# Mutating a nanobody against a PepSY domain-containing protein

The target was a PepSY domain-containing protein from Eubacteriales.

Target sequence: MEEFFKAIEDKIRAAGYQGPLDGEALYDEICDEIEDKENGSYLFLSKKDNGDIFEYKVDVMDEEFNLSYVHITAGDGVFHADFDQ

Starting nanobody, numbered sequentially rather than by an antibody scheme: QVQLVETGGGLVQPGGSLRLSCTASGFTFSYANMNWVRQAPGKGLEWLSGIISIGNFKYYADSVKGRFTISRDNAKNTLYLQMNSLQPDDTAVYFCAKSRPGKPGGGDLGALDIWGQGTQVTVSS

The predicted pose of the binder on its target:
């Protein structure tokens, strides 16, 4: 499980983002956002304590989900991590 | 109707190889986190491997790391376990299982909500 959360963090780091990351907190946030959602594609925004804005693209089907990308707008740039492949 | 069906078990000699299949129906297989678990005679359940839909991340128990390979074919709704270098201690009933929605898997048997019936693997001279 820790390896999975670290892999999420590593993918966002590889996209160039150097701000605070917590892969487990990110995953839990997505799970909370989709908990009562119907099937479909969703875009969630999360403003972090440091002002960075995380945008999650999530596809929901039959109570399962797939994370498509994480897009981050920060003071030092814009970063995009693609999870579809 | 949600269903998992394992196939491919059988008798194999020590050092041999076997590939298990698990065919899924009744849910969106490509979004699901899938797992393999085994139960040796007279023993408890042992989680072996998981594959997480996000990023297609694969996890292995230390006991099988390097010998077993989990994979999935989403077009066929099928989960696989390639087992190499099999030894008598690998003799067990092998189950595929789906993680509960929103659970990543990774060795927590309590997080598994749908189980197949299992397939017997016997490793013997």

Every structure and outcome here was computed, and none was confirmed by experiment.

## Y to K at position 31

The first candidate changed Y to K at position 31 in the binder's CDR1 loop, and predicted binding fell relative to the starting design. Neither version could be placed reliably on the target, so contacts could not explain the loss. The starting design remained the reference, the best design so far and the base for the next candidate.

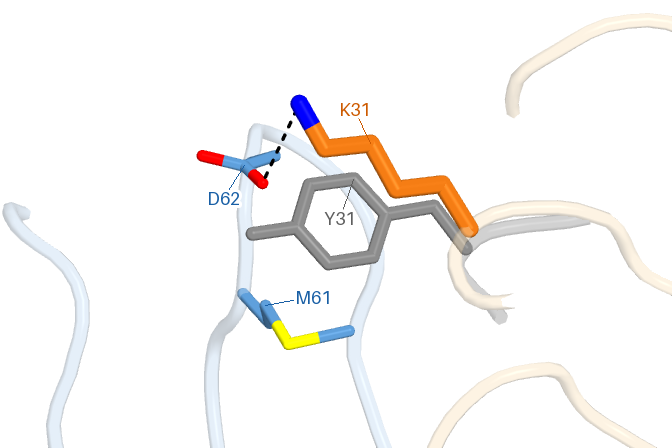
Y to K at position 31 near target M61 and D62, with the old binder overlaid on the new pose, the old side chain gray, the new one orange and target residues blue. These views use one predicted model apiece and draw its polar contacts as dashes; the text follows the consensus of the predictions, so the two can differ.

## P to N at position 101

Between the reference and a candidate with P to N at position 101 in CDR3, the better predicted binder was the reference. Proline restricts the backbone, so removing it may have loosened the loop, but both binding modes were too uncertain to tell.

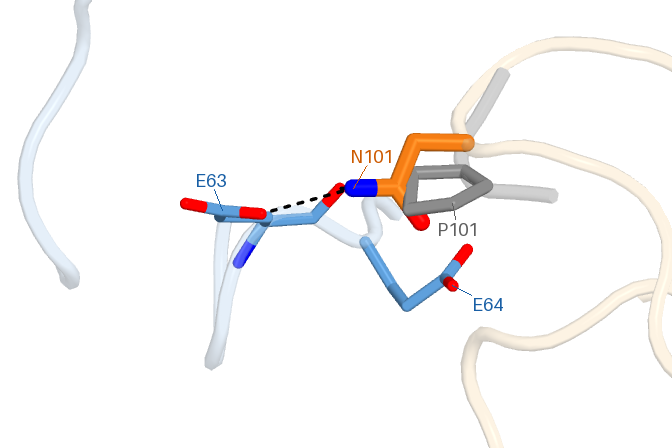
P to N at position 101, with target E63 and E64.

## F to E at position 57

F to E at position 57 in CDR2 was predicted to reduce affinity and was dropped. An aromatic ring gave way to a negative charge, which can be costly to bury, though again there was no dependable structure to consult.

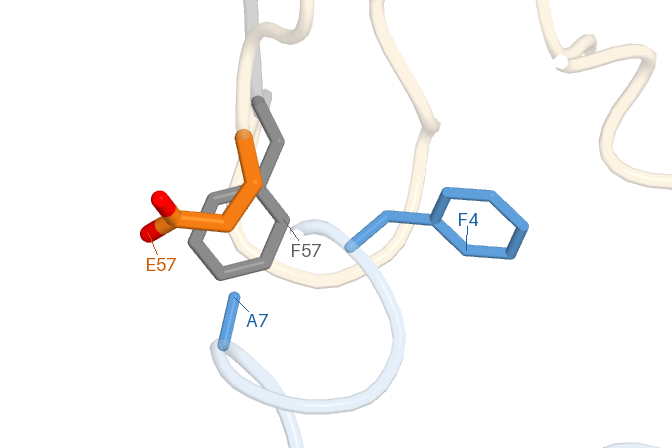
F to E at position 57, with target F4 and A7.

## I to L at position 52

I to L at position 52 in CDR2 was likely detrimental to predicted binding, and the reference stood. These side chains differ only in where they branch, and with the binder's placement still unresolved, the cause was unclear.

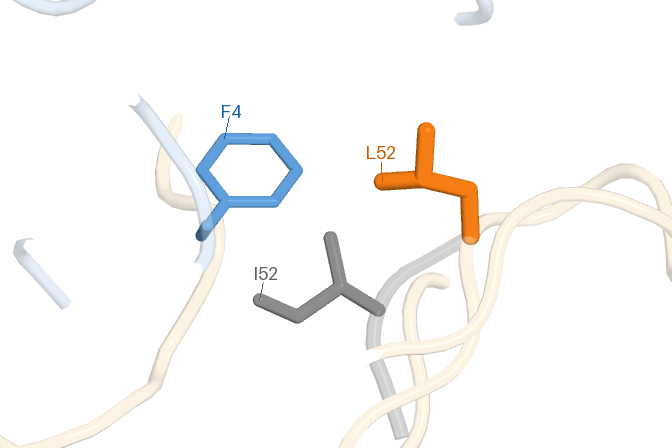
I to L at position 52, with target F4.

## G to F at position 105

For G to F at position 105 in CDR3, the result was a gain in predicted binding. The binder now took up a credible position, with the new ring against M1, F4 and F5 at the target's N-terminal end. Giving these hydrophobic residues a side chain to meet may have helped settle the complex. This candidate became the reference.

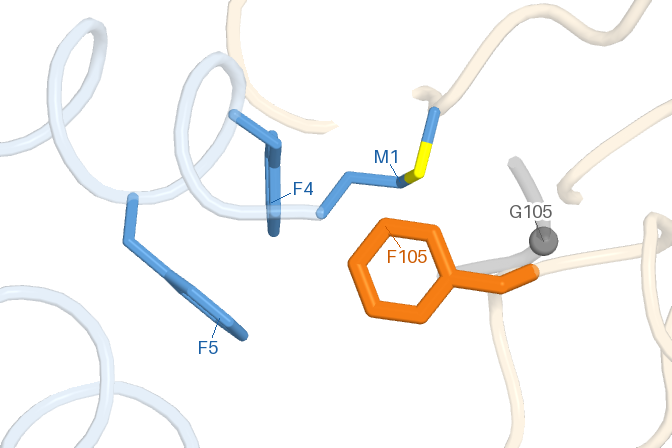
G to F at position 105, with target M1, F4 and F5.

## F to M at position 57

Of the reference and a candidate with F to M at position 57, the reference was by far the better predicted binder. Binder F57 had rested on E3, F4 and A7 of the target's first helix, whereas the methionine version had no reliable placement. Since glutamate had also fared worse here, the helix probably favored a flat, rigid ring that even a flexible hydrophobic chain could not replace.

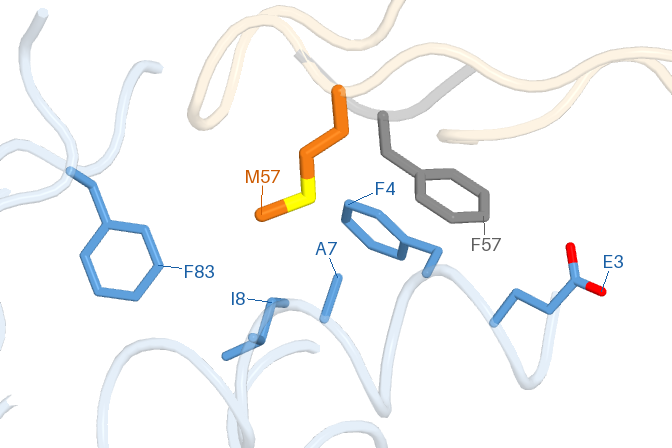
F to M at position 57, with target E3, F4, A7, I8 and F83.

## Y to I at position 59 and K to H at position 98

Y to I at position 59 and K to H at position 98 were together predicted to reduce affinity sharply. In the reference, Y59 in CDR2 lay against target M1, and K98 in CDR3 formed a salt bridge with target E64. The candidate had no well-defined binding mode. Histidine, shorter and mostly uncharged, would be a poor partner for glutamate, but either mutation could have caused the loss. Neither was kept.

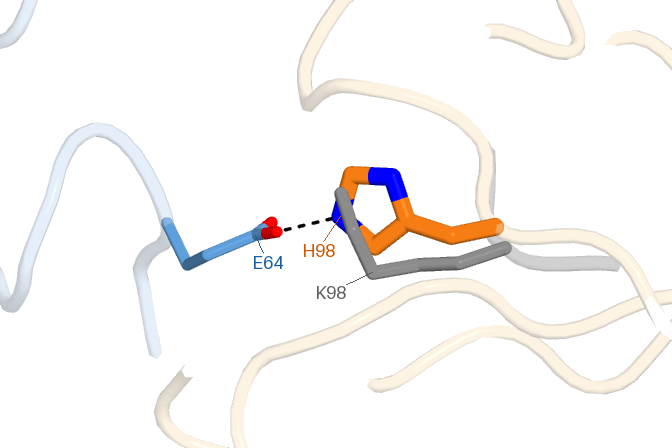
K to H at position 98, with target E64.

## Y to F at position 31 and F to D at position 105

Pairing Y to F at position 31 with F to D at position 105 was likely beneficial for predicted binding, and both entered the reference. Binder F31 kept the tyrosine's contacts with target D59, M61, E64, F65 and N66 and added V60, all in strands. Binder D105 only grazed target M1, giving up the ring's packing.

Elsewhere, binder K103 settled against target F5 and E24, forming a salt bridge with the latter, while binder T28 left target M61. Neither mutation could be credited alone, but a ring at position 105 was evidently dispensable in this combination.

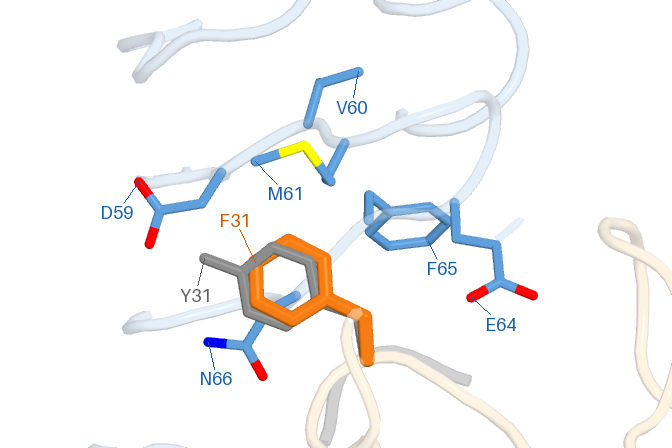
Y to F at position 31, with target D59, V60, M61, E64, F65 and N66.

## A to Y at position 32

Changing A to Y at position 32 in CDR1 brought a large loss in predicted binding, so alanine stayed. It had only brushed target E64, yet with tyrosine the binder could no longer be placed with confidence. There may simply have been no room for a large ring, since light contact need not mean free space.

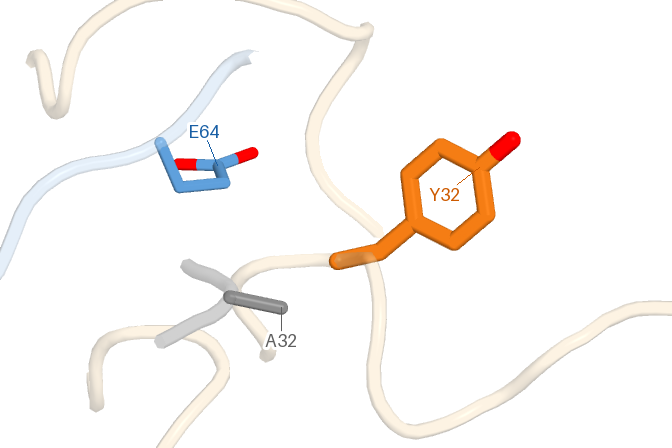
A to Y at position 32, with target E64.

## G to W at position 102

Set against a candidate with G to W at position 102 in CDR3, the reference remained the better predicted binder. Glycine had scarcely reached target Y27. Tryptophan made a backbone hydrogen bond to that residue and lay against target I34, E63 and F65, while binder T28 regained target M61. However, binder K103 lost its contacts with target F5 and E24, including the salt bridge, a cost that may have outweighed the additions.

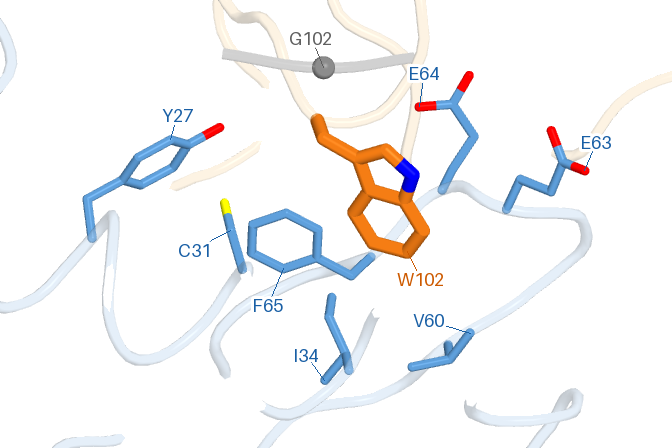
G to W at position 102, with target residues including Y27, I34, E63 and F65.

## G to L at position 55

G to L at position 55 in CDR2 was predicted to enhance affinity greatly, making this candidate the new reference. Where glycine had skimmed target F83 and Q85, leucine nestled against F83 and against A7, I8 and K11 of the target's first helix. It probably filled a hydrophobic hollow that glycine had left empty. Binder T28 also returned to target M61, and binder K103 added a contact with target D28.

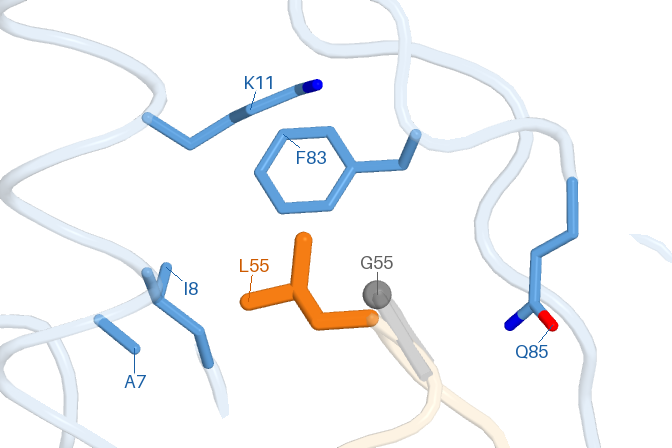
G to L at position 55, with target A7, I8, K11, F83 and Q85.

## F to R at position 31

F to R at position 31 was likely harmful to predicted binding and was discarded. Of the ring's broad footprint on the target's strands, arginine retained only M61, and binder I54 lost touch with target L67 and F83. Together with the earlier lysine result, this suggested that the patch preferred an aromatic face to a positive charge, despite its acidic residues.

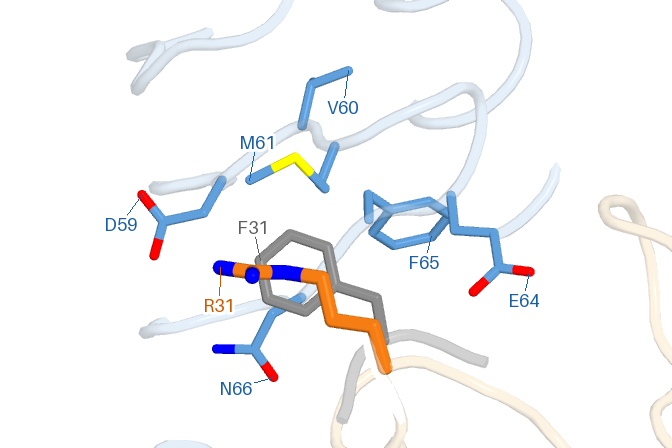
F to R at position 31, with target D59, V60, M61, E64, F65 and N66.

## G to K at position 102

With G to K at position 102, predicted binding came out about level with the reference, which was retained. Glycine had lightly touched target Y27 and C31, while lysine leaned on C31 and E35 and formed salt bridges with target D32 and E35. Binder T28 gained a hydrogen bond to target D62, and binder I52 and K98 gained packing against target M1 and E64, respectively.

In exchange, binder P101 lost its packing against target E63, as did binder K103 against target F5 and E24. As with tryptophan, a side chain here seemed to gain contacts at its neighbors' expense.

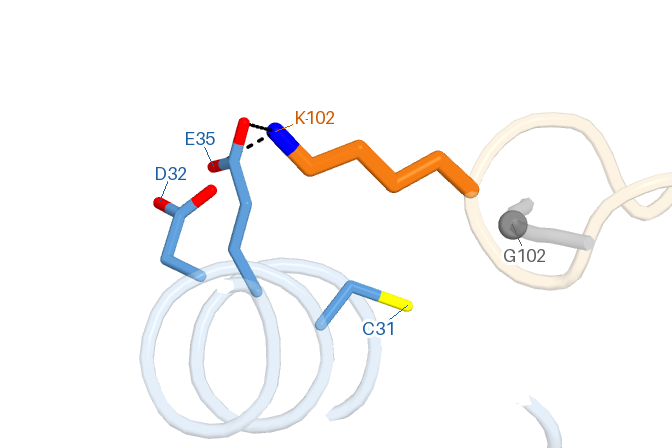
G to K at position 102, with target C31, D32 and E35.

## Y to F at position 59

Neither the reference nor a candidate with Y to F at position 59 was clearly the better predicted binder, so tyrosine stayed. Both rings rested on target M1, suggesting that the hydroxyl group contributed little.

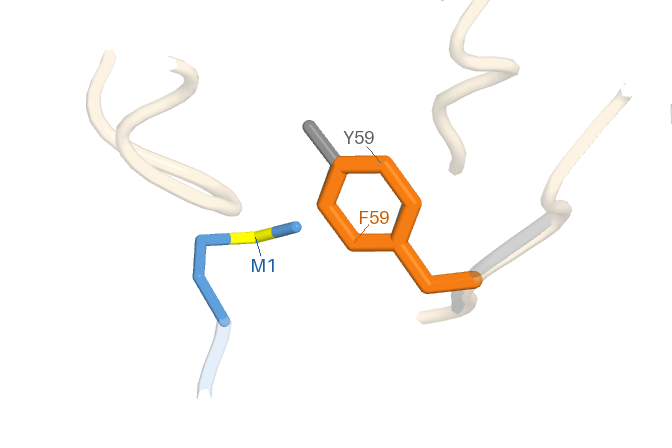
Y to F at position 59, with target M1.

## N to D at position 33

N to D at position 33 in CDR1 was predicted to roughly preserve affinity and was not adopted. Asparagine had made glancing contact with target Y27, and aspartate made no consistent contact at all. Binder I54 also slipped off target L67, apparently at little cost.

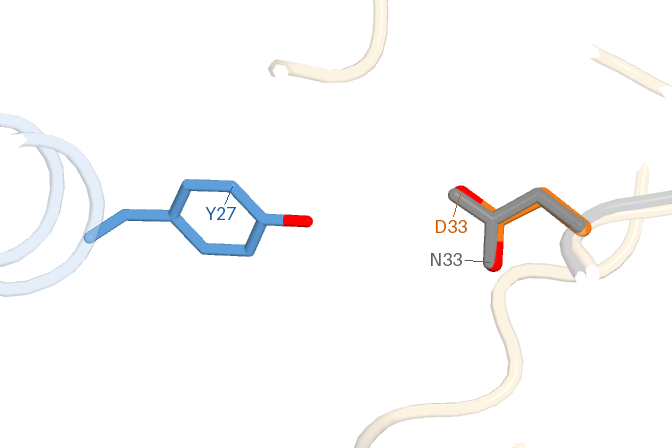
N to D at position 33, with target Y27.

## G to S at position 106

G to S at position 106 in CDR3 was likely neutral for predicted binding, leaving the reference unchanged. Serine turned a faint touch on target M1 into closer packing, perhaps too small an addition to matter.

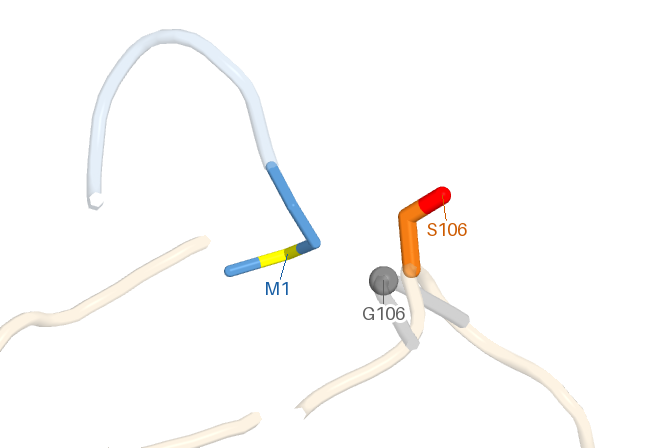
G to S at position 106, with target M1.

## What this target wants from a binder

The best design carried Y to F at position 31, G to L at position 55 and G to D at position 105, the last by way of phenylalanine. It had a confidently modeled interface and was predicted to bind far better than the starting nanobody.

Final sequence: QVQLVETGGGLVQPGGSLRLSCTASGFTFSFANMNWVRQAPGKGLEWLSGIISILNFKYYADSVKGRFTISRDNAKNTLYLQMNSLQPDDTAVYFCAKSRPGKPDGGDLGALDIWGQGTQVTVSS

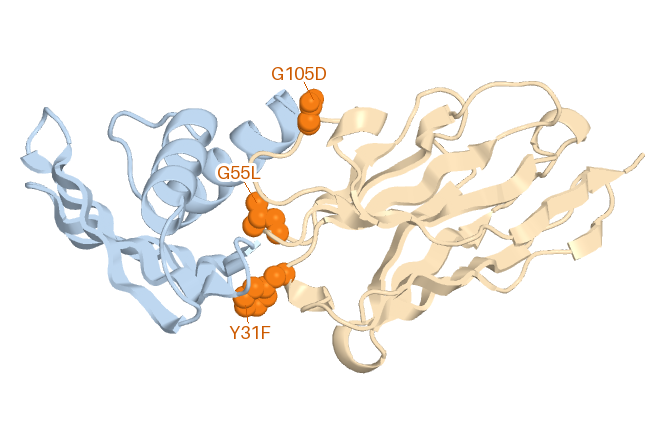
The whole final complex, with the target pale blue, the binder pale orange and side chains that differ from the start as orange spheres.

The predictions favored a hydrophobic CDR2 against the target's first helix and F83. Leucine at binder position 55 gave the clearest gain, and phenylalanine at 57 beat both replacements. Beside them, binder I52 met target F4, binder I54 reached target F4, Y27, F65, L67 and F83, and either tyrosine or phenylalanine at 59 covered target M1. In CDR1, the preference was for an aromatic ring at 31, spread across the target's strands.

Charge pairing fell to CDR3, where binder K98 bridged to target E64 and binder K103 to target E24 and D28, with binder P101 and P104 packing alongside. The predictions argued against positive charge at 31, a bulky ring at 32 or 102, leucine at 52 and asparagine at 101. Overall, they favored filling hydrophobic space while keeping neighboring contacts intact.